A helical surface that mixes hydrocarbon with charge poses a double problem: a binder must cover the greasy side chains without stranding the charged ones beside them. Here that surface belongs to a four-helix bundle protein from the Microgenomates group, possibly a single domain of it, and the binder is a nanobody. All structures are computed, and every change in binding reflects how a structure predictor rates the interface, not a measurement.

Target: MERSSSAVIDAIAEAYSSYYFNDKIKILYSGRREAGETQSHIRKLEGKGYINNEKANEVILEYEGLIRGINAFINDLKKQRESKKDKGV

Starting nanobody: QVQLAETGGGLVQPGGARTLSCAASESITDFLLMGWYRQAPGKPRELVAEIDDNGDTFYGDSLKGRFTISRDNAANTVNLQMNNLAPEDTALYYCNARRFVGGLSQPYWGQGTQVTVSS

Predicted starting complex, target first:
Amino acid sequence: MERSSSAVIDAIAEAYSSYYFNDKIKILYSGRREAGETQSHIRKLEGKGYINNEKANEVILEYEGLIRGINAFINDLKKQRESKKDKGV
Amino acid sequence: QVQLAETGGGLVQPGGARTLSCAASESITDFLLMGWYRQAPGKPRELVAEIDDNGDTFYGDSLKGRFTISRDNAANTVNLQMNNLAPEDTALYYCNARRFVGGLSQPYWGQGTQVTVSS
Repeated sequence: MERSSSAVIDAIAEAYSSYYFNDKIKILYSGRREAGETQSHIRKLEGKGYINNEKANEVILEYEGLIRGINAFINDLKKQRESKKDKGV
Repeated sequence: QVQLAETGGGLVQPGGARTLSCAASESITDFLLMGWYRQAPGKPRELVAEIDDNGDTFYGDSLKGRFTISRDNAANTVNLQMNNLAPEDTALYYCNARRFVGGLSQPYWGQGTQVTVSS
């Protein structure tokens, strides 16, 4: 769990440090995919009895919010990219 | 450090209405998502509503139609209008805000405001 959470954090930080909109967006799509894979992994751990239903649901809720945040960030970057294309140069 | 302050909680009669307000110590335009979660005694925390920086809203499955989230950039608040309240809406309501700055992805939480629906 911590390593998957760290991978999402690393993707977000990498996107912030990139110069190009397309690179930022690509990195964020990868981070979103990692967050979804973490949710699936949480359900597997619950099914095997390593974590209870209450804890699994709590973590799933946290990752749902993170994914929505990543989606909002991607949408903002797409709008910024289109605005700069409209200005040319 | 971002601080979120909830107001508007209290006792309300069944069928009543209430507006919760969340003020942020920084401009709310700095956040990608802001919203409300709640936790009733003995139940897990659940999403009530969120609004992103484009004005798009997301609601918990059982809350659609009775609750409305809005953003007021001039007042620097995110507001939750709750209508037709029932005892099952009794919970501690938390403001939540999320942004990604310098790789920090953890959400910010308020301390919560209690809403109690009772006859």

Numbering is sequential along each chain, not by an antibody scheme. Replacements are always in the nanobody, and each mutant is compared with the parent sequence, the best design so far.

## Mutant 1

Q: What does Arg98Gln/Arg99Ala/Val101Glu do in CDR3?

A: It is predicted to diminish binding sharply, and no reliable pose emerges. In the parent, Arg98 rests on the target's Leu66, Val101 grazes its Tyr16, and Arg99 has no stable partner. Making the loop much more negative beside nonpolar surface may be costly.

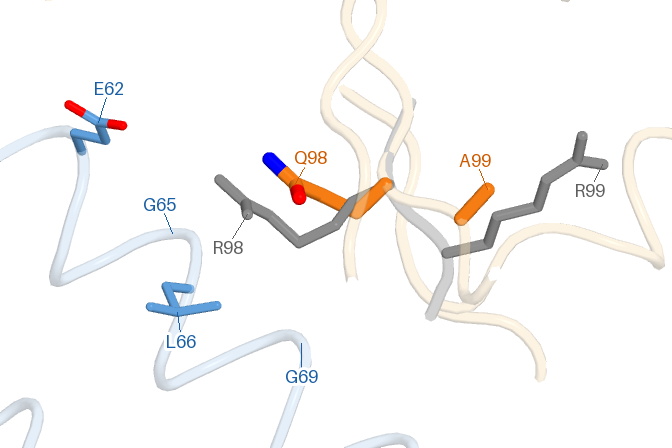
Arg98Gln/Arg99Ala overlaid on the parent pose near target Gly65 and Leu66, with old side chains gray, new ones orange and target residues blue. Each close-up shows one of several predicted models, with close polar atoms joined by dashes; the discussion ignores those that don't recur across predictions.

## Mutant 2

Q: How does Leu32Asn/Phe100Leu, in CDR1 and CDR3, fare?

A: Predicted binding falls steeply, with no dependable pose. Both original residues lie against the target's Phe73, and Phe100 also covers its Ile12, Leu66, Gly69 and Ile70. A polar amide and a smaller side chain together probably leave this patch poorly covered.

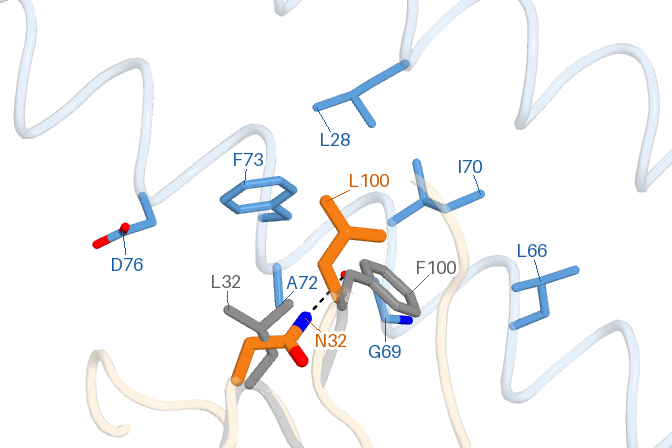
Leu32Asn/Phe100Leu near target Gly69, Ile70 and Phe73.

## Mutant 3

Q: What follows from Arg98Lys/Phe100Glu in CDR3?

A: The pair is predicted to diminish binding greatly, leaving the pose unresolved. Lysine preserves the charge next to the target's Leu66, but glutamate puts a carboxylate where a ring met hydrocarbon. Stripping water from that charge is the likelier penalty.

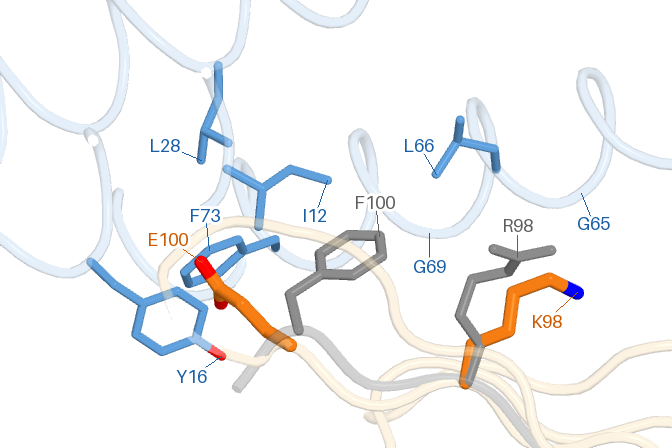
Arg98Lys/Phe100Glu overlaid on the parent pose near target Ile12, Leu66 and Phe73.

## Mutant 4

Q: What about Leu32Ile/Leu33Trp/Phe100Ile, spanning CDR1 and CDR3?

A: A large loss of binding is predicted, and no convincing pose is found. The parent's Leu32 and Phe100 meet the target's Phe73, while Leu33 leans on its Arg68. All the replacements are hydrophobic, so their branching or bulk may be the difficulty.

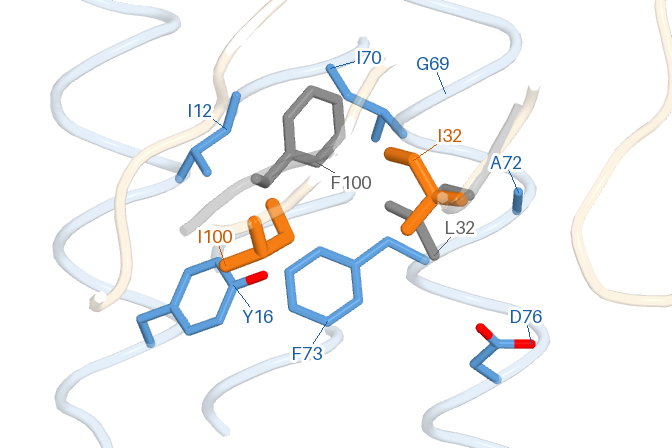
Leu32Ile/Phe100Ile overlaid on the parent pose near target Ile70 and Phe73.

## Mutant 5

Q: What is the effect of Phe58Gly/Gly102Pro, in CDR2 and CDR3?

A: It is predicted to diminish binding severely, with no trustworthy pose. Glycine removes the ring that lay against the target's Arg68, and proline constrains a backbone that skimmed its Tyr16. Either could be responsible.

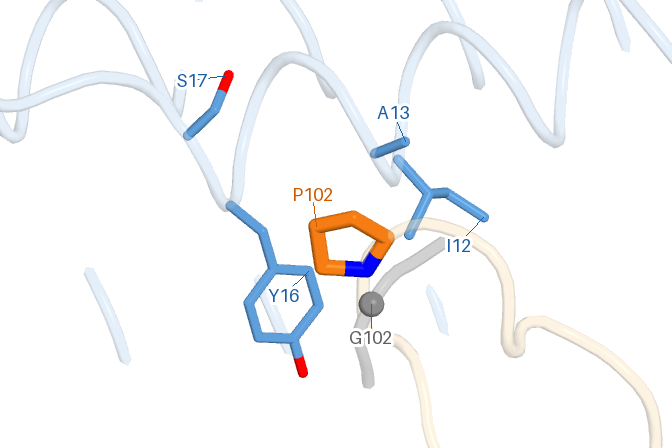
Gly102Pro overlaid on the parent pose near target Ala13 and Tyr16.

## Mutant 6

Q: How does CDR3 respond to Arg98Ile/Gly102Ala?

A: Computed binding drops heavily, and the placement is uncertain. Arg98 touched the target's Leu66, and Gly102 only brushed its Tyr16. Isoleucine would seem to suit a leucine neighbour, so these contacts do not explain the loss.

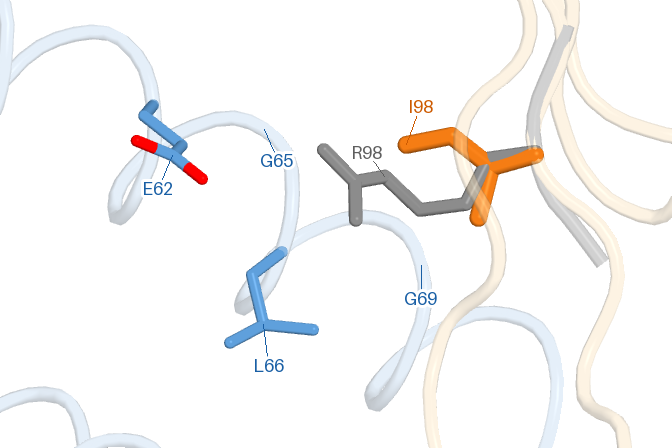
Arg98Ile overlaid on the parent pose near target Gly65 and Leu66.

## Mutant 7

Q: What does Phe100Gly/Gly103Arg/Ser105Ala do in CDR3?

A: This mutant is predicted to diminish binding drastically and yields no credible pose. Gly103 and Ser105 only skirted the target's Ile9 and Ile12 region, whereas Phe100 supplied broad nonpolar contact. Deleting that ring is a plausible cause, though arginine may also crowd the helix.

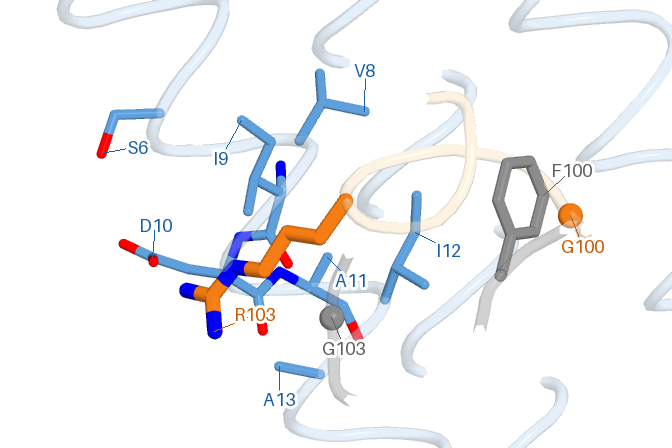
Phe100Gly/Gly103Arg overlaid on the parent pose near target Ile9, Ile12 and Ala13.

## Mutant 8

Q: What comes of Glu50Asp/Ser105Phe, in CDR2 and CDR3?

A: The pair is predicted to boost binding and becomes the parent sequence. Asp50 keeps the salt bridge to the target's Arg68 and now also nestles against it. Where serine made only glancing contact, Phe105 sits on the target's Ile12 and Gly69; a glycine leaves room for a ring to approach the helix. Meanwhile Arg98 and Phe100 leave the target's Leu66, and Phe100 leaves Gly69, as though the loop redistributes its coverage.

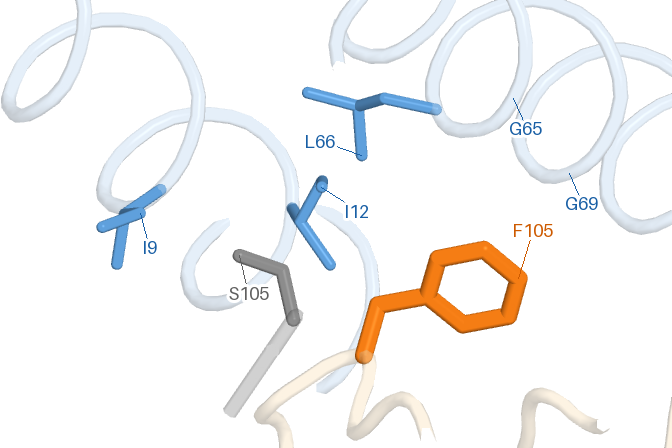
Ser105Phe near target Ile12, Leu66 and Gly69.

## Mutant 9

Q: What does Asp50Glu/Phe105Gly do at those same positions?

A: It is predicted to diminish binding strongly. Glu50 still pairs with the target's Arg68, but Gly105 merely grazes its Ile12 and Leu66. The pose moves, Asn54 loses a hydrogen bond to target Asp76, and Phe100 slips off target Tyr16. Since the salt bridge survives, the missing ring is the stronger suspect.

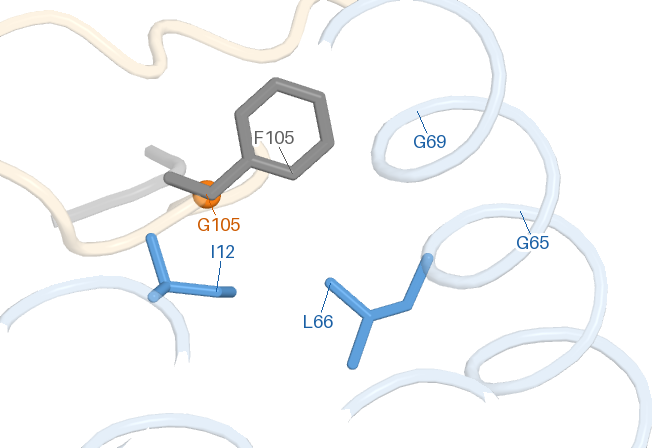
Phe105Gly near target Ile12 and Gly69.

## Mutant 10

Q: How does Asp53His/Asn54His fare in CDR2?

A: A boost in binding is predicted, and both histidines are carried forward. Asp53 sat near the target's Asp76, negative against negative; His53 touches it and forms a hydrogen bond. Asn54 hydrogen-bonded to the target's Asp76 and Lys79, while His54 keeps the Asp76 bond and lies against both. Relief of repulsion probably helps. Nearby, Leu32, Leu33 and Asp52 gain contact with the target's Asp76, Ala72 and Asn75, respectively, although Asp50 keeps only its salt bridge.

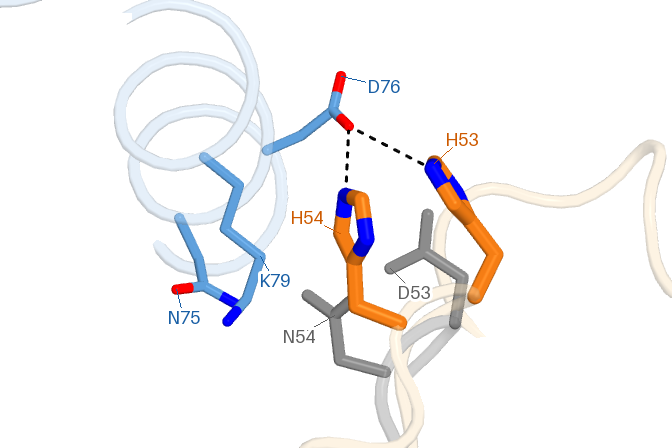
Asp53His/Asn54His near target Asn75, Asp76 and Lys79.

## Mutant 11

Q: What follows from Gly102Tyr/Pro107Phe in CDR3?

A: These replacements are predicted to diminish binding substantially. Neither original residue has a lasting target contact in the current parent. Tyr102 finds none either, while Phe107 reaches the target's Leu66. The contacts do not account for the decline.

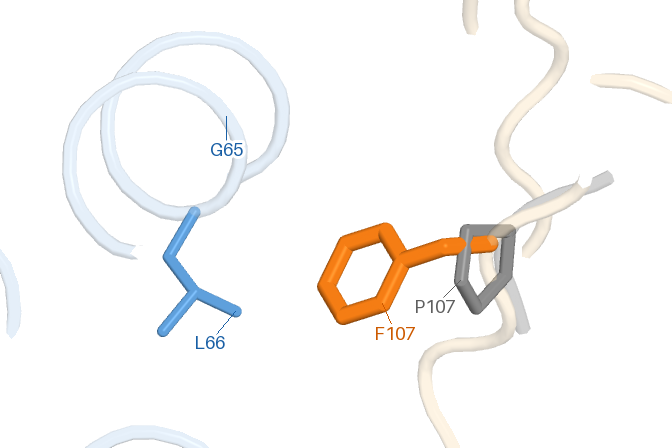
Pro107Phe near target Gly65 and Leu66.

## Mutant 12

Q: And Phe100Leu/Gly102Tyr/Pro107Phe, all in CDR3?

A: Predicted binding is essentially unchanged, so the parent sequence stays. Leu100 retains the target's Tyr16 and Phe73 but gives up Ile12, while Tyr102 and Phe107 brush its Tyr16 and Gly65. Phe105 gains target Ile70 and Arg98 hydrogen-bonds to the Gly65 backbone, though His53 loosens against Asp76. Only Phe100Leu separates this mutant from the previous one, so leucine offsets that loss, perhaps by easing crowding among the rings.

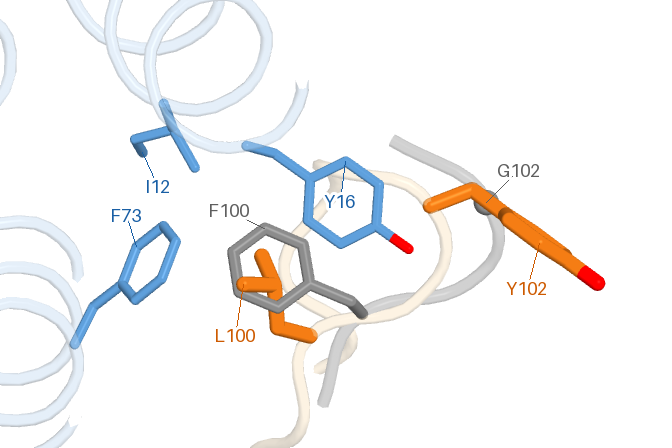
Phe100Leu/Gly102Tyr near target Ile12, Tyr16 and Phe73.

## Mutant 13

Q: What does Arg98Thr/Phe100Leu/Pro107Phe do in CDR3?

A: The combination is predicted to boost binding and becomes the parent sequence. Thr98 drops arginine's contact with the target's Gly65, and Phe107, unlike proline, covers Gly65 and Leu66. Leu100 again leaves target Ile12 while keeping Tyr16 and Phe73. Phe105 adds target Ile70, and Gly103 forms a backbone hydrogen bond with target Ala13, while Leu32 and His53 lose packing on Asp76. Shorter side chains may make room for Phe107, but the return to Gly102 also distinguishes this mutant from the preceding one.

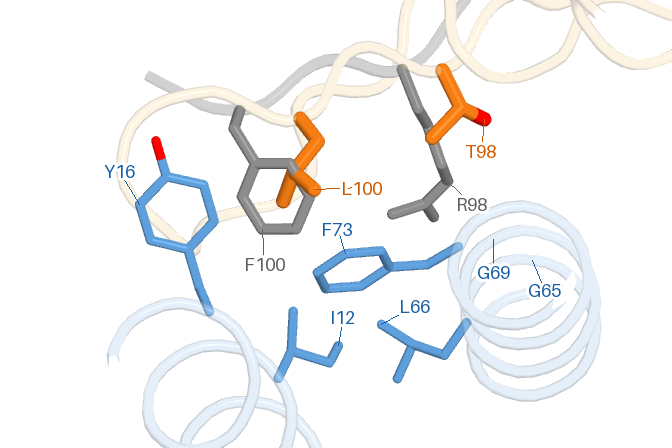
Arg98Thr/Phe100Leu near target Tyr16, Gly65 and Phe73.

## Mutant 14

Q: How does Gly102Leu/Leu104Asp fare in CDR3?

A: It is predicted to leave binding about level and is not kept. Leu102 skims the target's Tyr16 as glycine did, and Asp104 forfeits only a faint touch on its Ile9. Both positions appear peripheral in this parent.

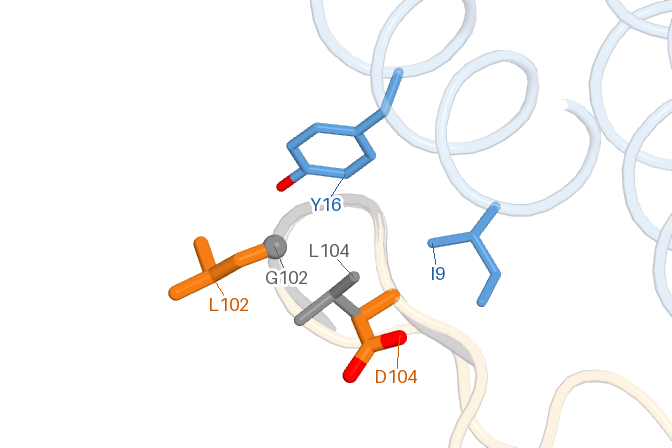
Gly102Leu/Leu104Asp near target Ile9 and Tyr16.

## Mutant 15

Q: What is the result of Leu33Ile/Asp50Ile, in CDR1 and CDR2?

A: A severe loss of binding is predicted, with no reliable pose. Leu33 lay against the target's Arg68 and Ala72, and Asp50 balanced the arginine's charge. Isoleucine cannot form that salt bridge, a likely cause, though branching at position 33 may contribute.

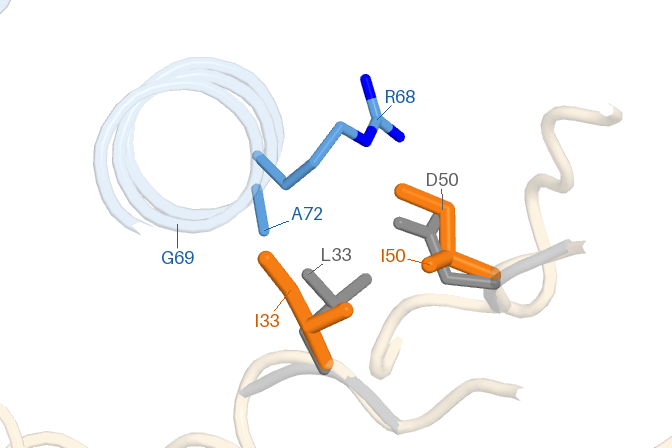
Leu33Ile/Asp50Ile overlaid on the parent pose near target Arg68 and Ala72.

## Mutant 16

Q: What about Phe58Met/Gly103Arg, in CDR2 and CDR3?

A: This pair is predicted to diminish binding. Met58 still meets the target's Arg68, but has no aromatic face to offer. Arg103 lies against the target's Ala13 and Tyr16 in place of glycine's backbone hydrogen bond. Either exchange could be a poor trade.

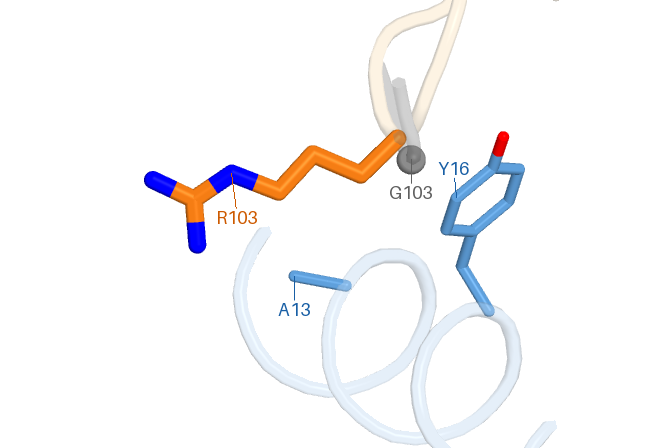
Gly103Arg near target Ala13 and Tyr16.

## Mutant 17

Q: What does Thr98Ser/Leu100Ala do in CDR3?

A: It is predicted to diminish binding greatly. Neither threonine nor serine at 98 holds the target, whereas Ala100 loses leucine's contact with target Tyr16 and Phe73. A methyl group is probably too short, and His53 settling back against target Asp76 does not compensate.

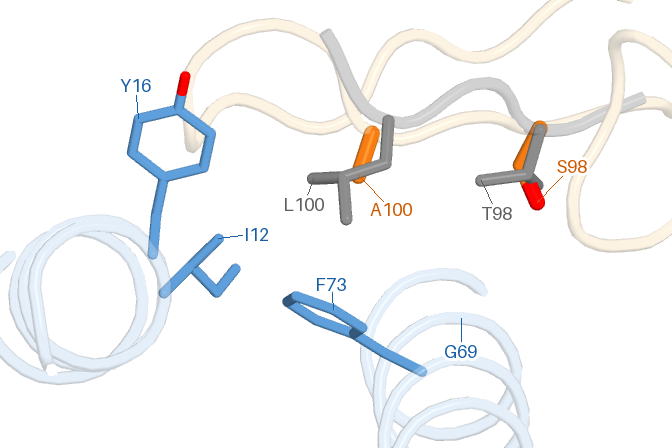
Thr98Ser/Leu100Ala near target Tyr16 and Phe73.

## The resulting design

Mutant 13 is the best overall, carrying Glu50Asp/Asp53His/Asn54His/Arg98Thr/Phe100Leu/Ser105Phe/Pro107Phe. It is predicted to bind far better than the starting nanobody, with a confidently modelled interface.

Final nanobody: QVQLAETGGGLVQPGGARTLSCAASESITDFLLMGWYRQAPGKPRELVADIDHHGDTFYGDSLKGRFTISRDNAANTVNLQMNNLAPEDTALYYCNATRLVGGLFQFYWGQGTQVTVSS

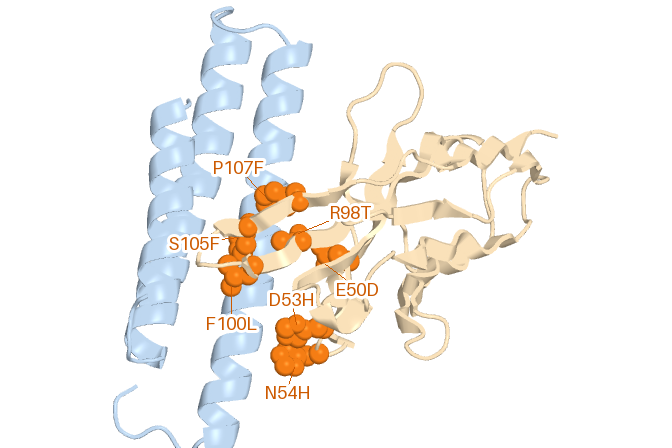
The final complex, with the target pale blue, the nanobody pale orange and side chains that differ from the start as orange spheres.

## What the target wants

The predictions favor broad hydrophobic coverage from CDR3: Phe105 over the target's Ile12, Gly69 and Ile70, Phe107 over its Gly65 and Leu66, and Leu100 against its Tyr16 and Phe73. Phe107 is favored only together with smaller residues at 98 and 100. Gly103 lets the backbone approach target Ala13, and Leu32 and Leu33 extend the coverage around target Ala72.

On the polar side, the predictions favor a carboxylate at 50 for the target's Arg68, flanked by Phe58, and histidines at 53 and 54 for its Asp76. Nanobody Asp52 and Asp56 hydrogen-bond to target Asn75, and Asp56 also pairs with target Lys79.

They argue against a tiny or charged residue at 100, losing the ring at 105, removing the acid at 50, and placing an acid beside the target's Asp76. Since the replacements came in groups, these preferences are firmer as a combination than one by one.